# Side-chain substitutions in a minibinder for a DinB-like protein

The target is a bacterial DinB-like domain-containing protein.

Target sequence: MVLTKEELISSLQNEVRILVHLASKVDRNQLDYRPTPKQRSTIELLRYLTIMGPNLIPAIKTGTFDGAAFGASHAAANAMNFDQVVAAIEKQSGDYAQQLGGWSDADFRGEIDMFGRKTSRGAHIVFLVLCGFAAYRTQLFLYLKACGRDELNTMNLWGGVDGPMQG

Starting binder sequence: GYAEILRRVKRAVQAMQFIIYFMEDTDEEILKKMQEVLEQAEELEKIVKNNPGVDVEAVRRRLKELIKEFEELQ

Backbone model:
């Protein structure tokens, strides 16, 4: 086994922590910024991040993606304001510990066919949730820089903290 | 036959799910319409899985309609 359950949970919690830190840098007057017309805006990206992990973990457990449930979650997220979005993202840190803490080693090693890919549930979580967080926090970081936060750097994106010269 | 059409329906559902999950660059109304098509495809899959005596040609025609509708939204 490449990762323990505790290491996977800790990795997810670290992604949540960094994402919340980056969200704290968002200017509320620039929530509608998008780099191109077809890309999510800042608020749309954050809203999506309230549903990505929470919908995928149960689907990976059962091996069944419920399109109707996902659509309902998406609609609910679209009604959230910025404060609600940040709170919903932050809540996920505890949710991953609670949900995955109950999984057995057999659950993580069991293979399911999801999205046409048959691999272990653990591998699905790594690709769809953990890597998803890494991709989307990078996207948010670039939105922040495009919106005038040129001072943000590696400390913010990978460290989840302000660098020593930021104030 | 039945096994072939079930595989084709399953693959179509999985492709629609993949596209919807990873899609970023579409507007809200198009995404909602894609979800509606996916729901219909998921219902078709359920019907086929639960009914080995299903009319295979009717399923093939319905699947083709759903795929066309979904592709036109992209």
């Amino acid at each position: 086994m490449v990762l323990t359950k505790e290491e996977l949970i800790s990795s997810l919690q670290n992604e949540v922590r960094i994402l919340v830190h980056l969200a704290s840098k968002v200017d509320r007057n620039q929530l509608d910024y998008r780099p191109t017309p077809k890309q999510r805006s800042t608020i749309e990206l954050l809203r999506y991040l309230t549903i990505m992990g929470p919908n995928l973990i149960p689907a990976i457990k059962t091996g069944t993606f419920d399109g109707a449930a996902f659509g309902a979650s998406h609609a609910a997220a679209n009604a959230m304001n910025f404060d609600q979005v940040v709170a919903a993202i932050e809540k996920q840190s505890g949710d991953y510990a609670q949900q995955l803490g109950g999984w057995s080693d057999a659950d993580f090693r069991g293979e399911i066919d999801m999205f046409g890919r048959k691999t272990s549930r653990g591998a699905h979580i790594v690709f769809l949730v953990l890597c998803g967080f890494a991709a989307y926090r990078t996207q948010l970081f670039l939105y922040l820089k495009a919106c005038g936060r040129d001072e943000l750097n590696t400390m913010n994106l990978w460290g989840g903290v302000d660098g020593p010269m930021q104030g | 036959g039945y096994a072939e059409i079930l595989r084709r329906v399953k693959r179509a559902v999985q492709a629609m799910q993949f596209i919807i999950y990873f899609m970023e660059d579409t507007d809200e109304e198009i995404l909602k319409k894609m979800q509606e098509v996916l729901e219909q495809a998921e219902e078709l899959e359920k019907i086929v899985k639960n009914n080995p005596g299903v009319d295979v040609e009717a399923v093939r025609r319905r699947l083709k309609e759903l795929i066309k509708e979904f592709e036109e939204l992209q």

All structures and binding outcomes here come from computational prediction, not from measurement.

## The first helix and the loop that follows it

Trial 1 makes R11H and F18Y in the binder's first helix. Arg11 grazes the target's Asp113 and Gly116, and Phe18 rests against target Phe115. If the binder takes on this pair, its engagement with the target will likely be preserved.

Tyr18 still meets Phe115, suggesting that an added hydroxyl is tolerated, while His11 has no lasting partner. In the binder's loop, Thr26 gains contact with target Glu44 and Asp25 leaves target Lys38. The starting design remains the baseline.

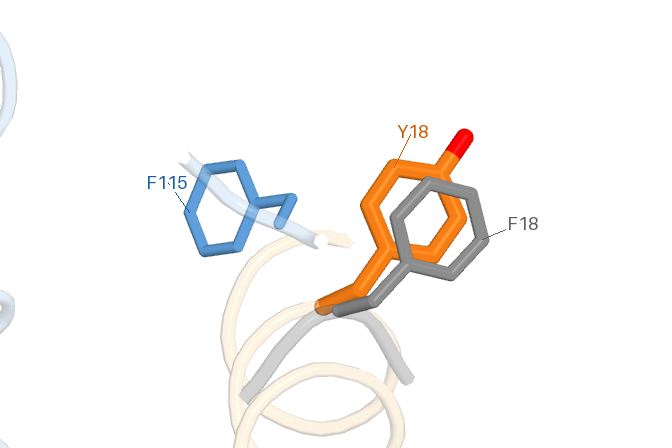
F18Y beside target Phe115, with the old side chain in gray, the new one in orange and the target in blue. Dashes in these pictures mark polar contacts in a single prediction; the text follows the consensus of the predictions, so the two can differ.

Trial 2 makes M23G in the loop, where the backbone of Met23 hydrogen-bonds to target Arg40. The predicted outcome is essentially no change in affinity, so the baseline stands.

The binder shifts, leaving Gly23 only brushing Arg40. Binder Tyr21 loses contacts with target Tyr48 and Met52, while binder Phe22 gains one with target Leu56. Such gains and losses may roughly cancel.

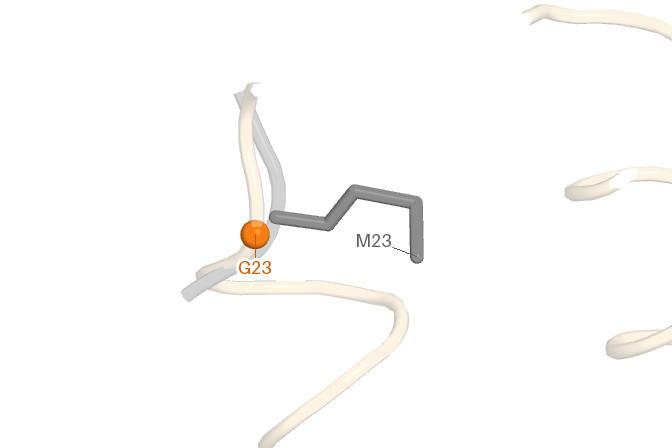
M23G in the binder's loop.

Trial 3 makes Q17L in the first helix. Gln17 lies against target Phe65 and Phe115 and hydrogen-bonds to the Phe65 backbone. The Q17L form is predicted to perform worse than the baseline and is set aside.

No reliable bound arrangement emerges. Leucine's side chain cannot form the hydrogen bond, which is a plausible cause.

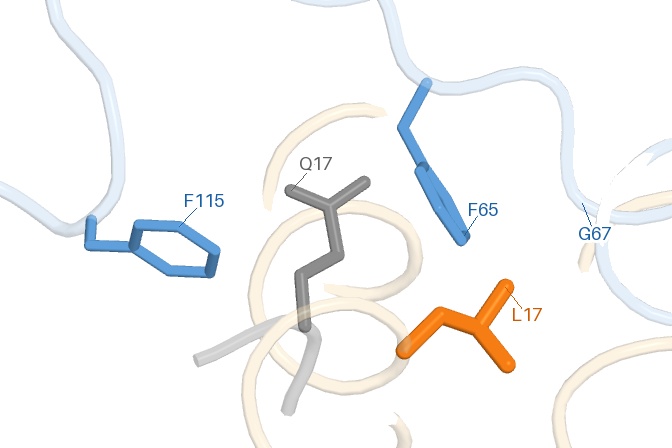
Q17L with target Phe65, Gly67 and Phe115.

Trial 4 combines E24V in the loop with E28M in the second helix. Glu24 hydrogen-bonds to target Gln39 and Gln139, while Glu28 just reaches target Asn78. With both substitutions, engagement will likely be impaired, and neither is kept.

This variant also cannot be placed on the target with confidence. Valine's inability to replace the Glu24 hydrogen bonds may matter, but its effect cannot be separated from that of E28M.

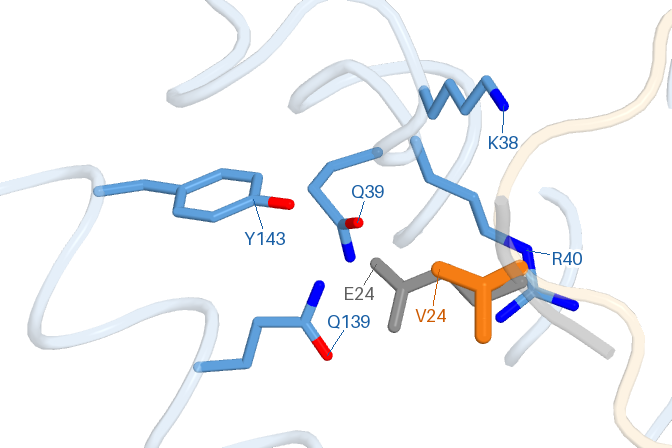
E24V among target Lys38, Gln39, Arg40, Gln139 and Tyr143.

Trial 5 makes E24D, shortening the side chain that bonds to those two target glutamines. The predicted outcome is about the same affinity, and the baseline keeps Glu24.

Asp24 holds both glutamines and adds a salt bridge and a backbone hydrogen bond with target Arg40, while binder Asp25 loses its backbone bond to target Lys38. In this setting, a carboxylate of either length seems to serve.

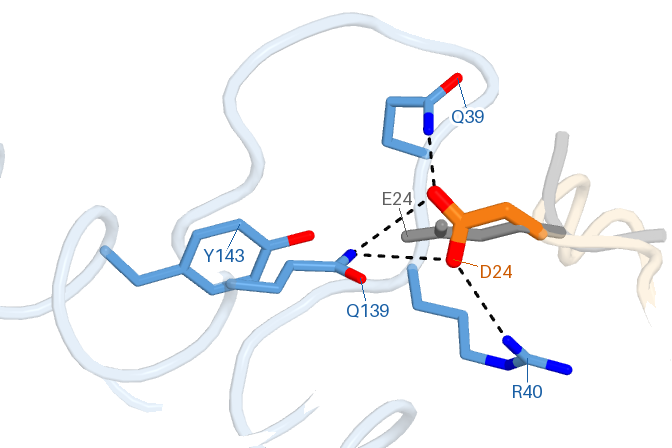
E24D with target Gln39, Arg40, Gln139 and Tyr143.

## The second helix and the adjoining loop

Trial 6 makes Q35I in the second helix, where Gln35 lightly touches target Phe70 and Gly71. Against the target, the Q35I form is predicted to perform far better than the baseline, and it takes over that role.

Ile35 only skims target Gly67, Ala68 and Gly71, but binder Leu38 now meets target Phe65, and binder Glu24 settles against target Gln39. A hydrophobic side chain may seat the helix better over these small residues, although its light contacts hardly explain so large a gain.

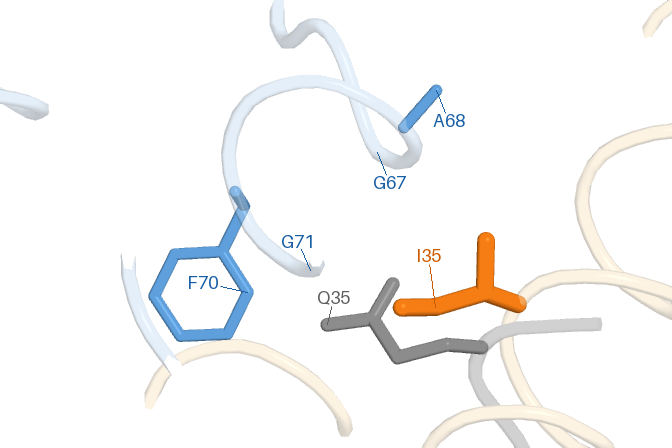
Q35I facing target Gly67, Ala68, Phe70 and Gly71.

Trial 7 pairs M23G with D25I in the loop. Met23 bonds through its backbone to target Arg40, and Asp25 leans on target Lys38. If the binder takes on both, its engagement will likely be enhanced. The pair joins the baseline.

Gly23 retains the backbone bond, Ile25 grazes target Arg40 and His74, and binder Thr26 comes to rest on target Glu44. The loop may fit more comfortably. M23G alone is neutral on the starting design, but that different background leaves the credit uncertain.

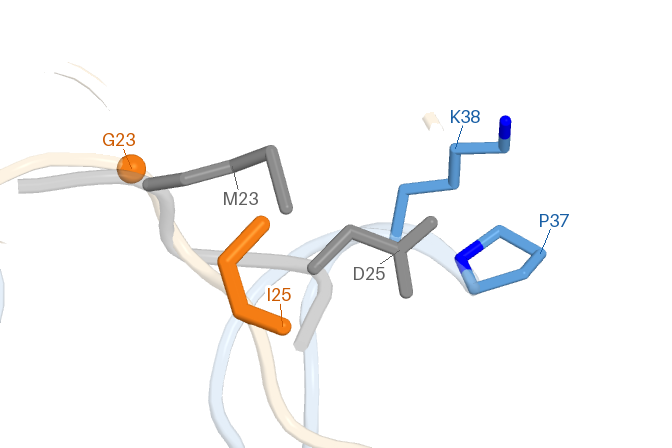
D25I and M23G with target Pro37 and Lys38.

Trial 8 combines E24D and E28S. Glu24 now hydrogen-bonds to the target's Gln39, Gln139 and Arg40 backbone, and Glu28 to target His74 and Asn78. The predicted outcome is a loss of affinity, so the baseline is unchanged.

Asp24 forms a salt bridge with Arg40 but loses its bonds to that backbone and to Gln139. Ser28 keeps only Asn78, although the backbone of binder Ile25 picks up His74. Shorter reach at either position could be responsible; the neutral result for E24D in trial 5 points tentatively to E28S.

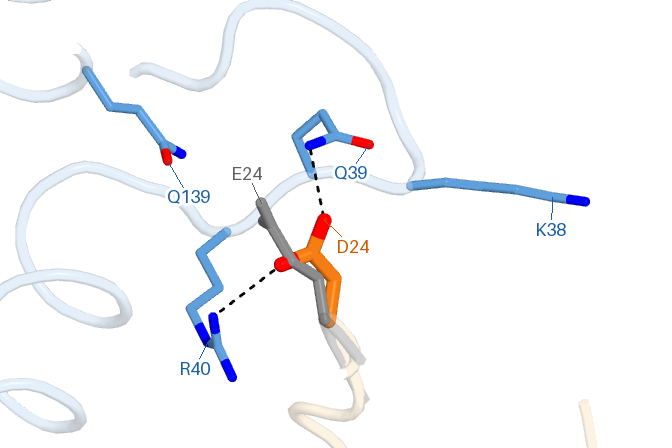
E24D with target Lys38, Gln39, Arg40 and Gln139.

Trial 9 makes E28P alone, replacing the glutamate bonded to target His74 and Asn78. This form is expected to perform worse than the baseline and is dropped.

Pro28 scarcely reaches Asn78, and binder Ile25 again bonds to His74 through its backbone. The missing side-chain hydrogen bonds probably contribute, as may proline's constraint on the helix backbone.

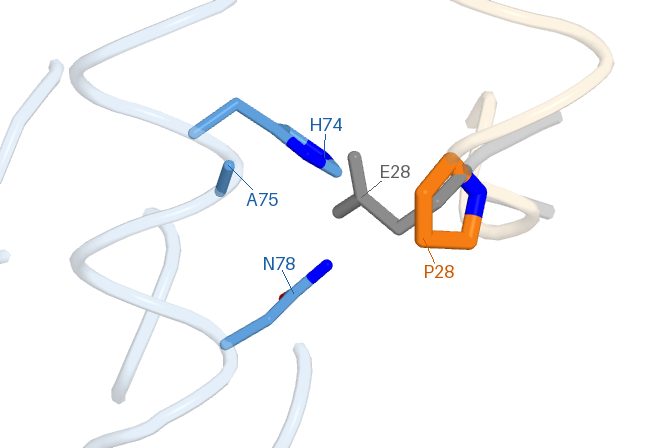
E28P near target His74, Ala75 and Asn78.

## The edges of the interface

Trial 10 makes K10H in the first helix, where Lys10 forms a salt bridge with target Asp113. With this substitution, engagement will likely be preserved, and the baseline retains Lys10.

His10 hydrogen-bonds to the same aspartate, so one polar interaction apparently stands in for another.

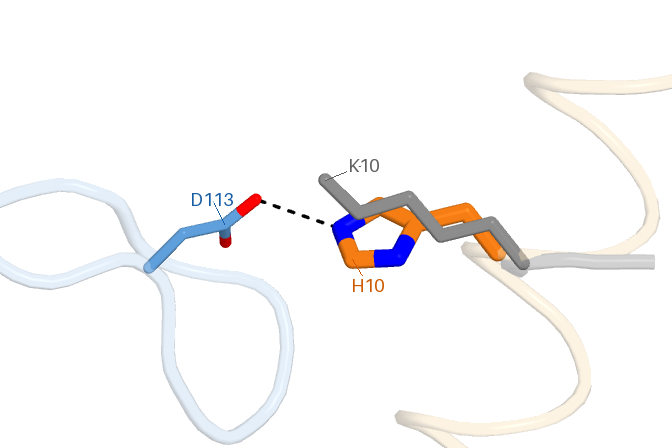
K10H beside target Asp113.

Trial 11 combines I25E in the loop with E42V in the second helix. Ile25 has glancing contacts with target Arg40 and His74, as does Glu42 with target Phe65. The predicted outcome is a loss of affinity, and the pair is discarded.

Glu25 brushes only His74, and Val42 has no consistent contact. Binder Glu28 gains contact with target Ala75, but binder Glu24 loses its bond to target Gln139. A second carboxylate may unsettle the loop, though E42V could also contribute.

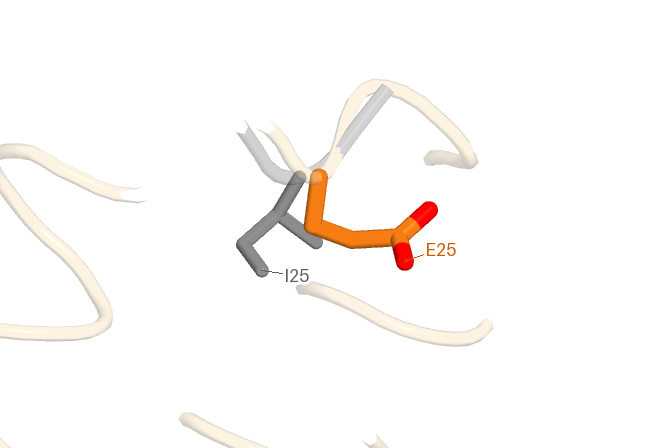
I25E in the binder's loop.

## The aromatic patch and its surroundings

Trial 12 makes F18M and Y21A in the first helix. Phe18 rests on target Phe115. Tyr21 lies among the target's Met52, Asn55, Leu56, Phe65, Phe70 and Phe115, hydrogen-bonding to the target backbone at Ile51, Met52 and Leu56 and, through its own backbone, to target Tyr48. This form is predicted to perform better than the baseline, and both substitutions are carried forward.

Met18 keeps Phe115, while Ala21 keeps the Tyr48 bond and still touches Phe65 and Phe115. Binder Ile20 gains contact with Phe65 as binder Leu38 loses it, and the backbone of binder Ile25 bonds to target His74. Less bulk may let the helix settle better despite the lost contacts, but neither substitution is tested alone.

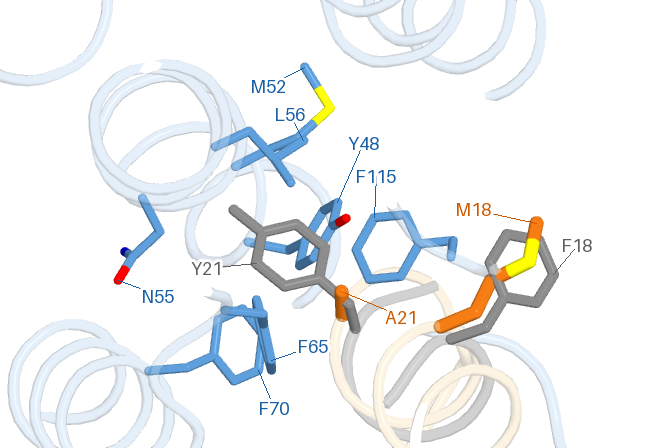
Y21A and F18M with target Tyr48, Met52, Asn55, Leu56, Phe65, Phe70 and Phe115.

Trial 13 makes I20F in the first helix, where Ile20 sits against target Phe65 and Phe70. If the binder takes on I20F, its engagement will likely be severely impaired, so Ile20 stays.

Phe20 touches both rings and also target Gly71, but binder Ile25 and Glu28 lose their hydrogen bonds to target His74. The larger side chain may wedge the neighboring surfaces apart.

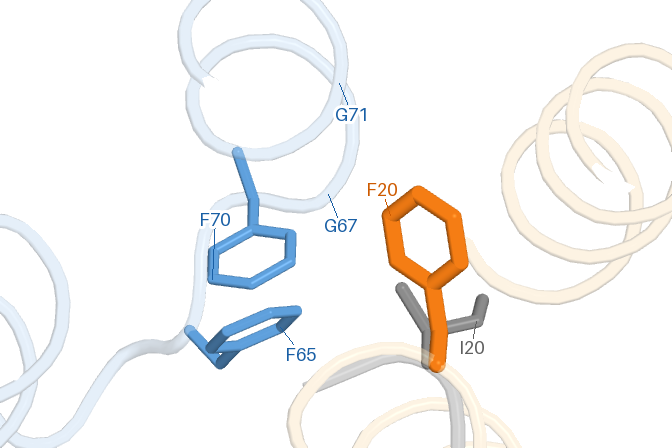
I20F with target Phe65, Gly67, Phe70 and Gly71.

Trial 14 combines I25Y in the loop with E28F in the second helix. The Ile25 backbone bonds to target His74, while Glu28 bonds to target His74 and Asn78 and touches Ala75. The predicted outcome is a large loss of affinity, and the baseline stands.

Phe28 lies against His74 and Ala75 without hydrogen bonds. Tyr25 grazes target Arg40 and Glu44, and binder Thr26 loses its packing against both. Together, the two rings probably crowd a region that favors polar contacts.

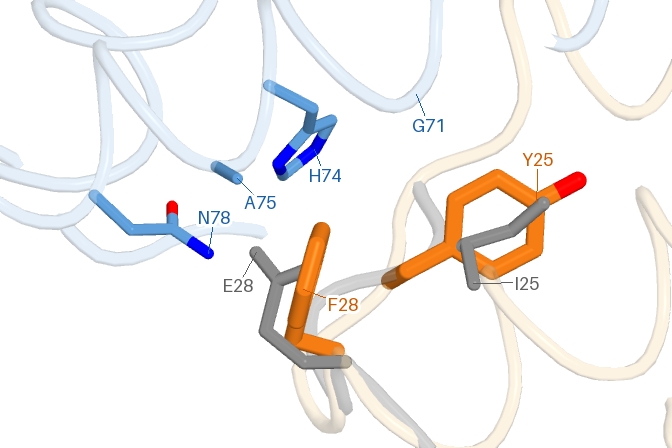
E28F and I25Y with target Gly71, His74, Ala75 and Asn78.

Trial 15 makes Q14M in the first helix and I35V in the second. Gln14 hydrogen-bonds to target Asp113 and lies against target Phe115, while Ile35 rests on target Gly67. This form is expected to perform worse than the baseline and is not kept.

Met14 contacts target Gly116 instead, and Val35 touches target Gly67 and Ala68. Binder Lys10 loses its salt bridge with Asp113, and binder Glu28 its bond to target Asn78. Releasing Asp113 is a plausible cause, although the smaller valine may share the blame.

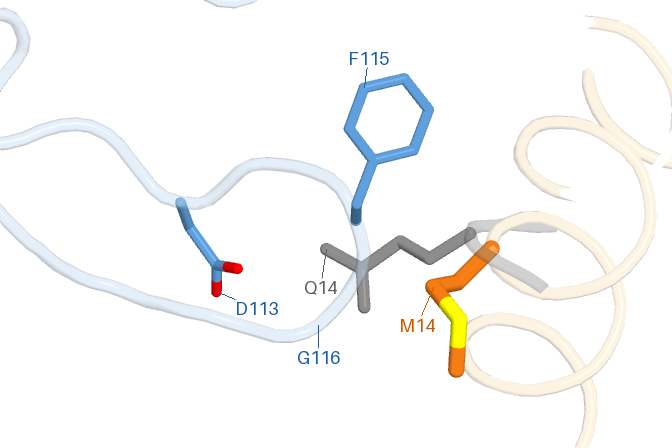
Q14M with target Asp113, Phe115 and Gly116.

## What the target wants from a binder

The best design overall comes from trial 12. It carries F18M, Y21A, M23G, D25I and Q35I, has a confidently modelled interface, and is predicted to bind far better than the start.

Final binder sequence: GYAEILRRVKRAVQAMQMIIAFGEITDEEILKKMIEVLEQAEELEKIVKNNPGVDVEAVRRRLKELIKEFEELQ

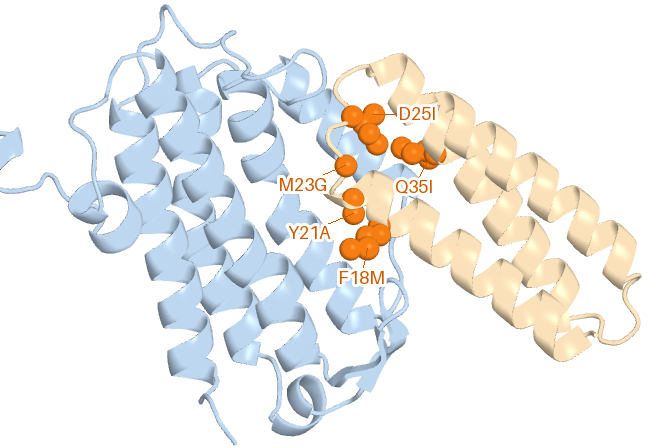
The final complex, with the target in pale blue, the binder in pale orange and side chains that differ from the start as orange spheres.

Along the binder's first helix, the predictions favor a hydrophobic face of Met18, Ile20, Ala21 and Phe22 against the target patch around Phe65, Phe70 and Phe115. Gln17 is preferred to leucine beside it. Target Asp113 appears to want polar partners, supplied by Gln14 and by lysine or histidine at binder position 10.

In the binder's loop, they favor Gly23 together with Ile25, and a carboxylate at position 24 that reaches target Gln39, Arg40 and Gln139. In the second helix, they favor Glu28 for hydrogen bonds to target His74 and Asn78, and especially the hydrophobic Ile35 over target Gly67.

The predictions argue most strongly against phenylalanine at binder position 20 and against paired aromatic rings at 25 and 28. More broadly, they disfavor variants that give up the side-chain hydrogen bonds of binder Gln14, Glu24 or Glu28.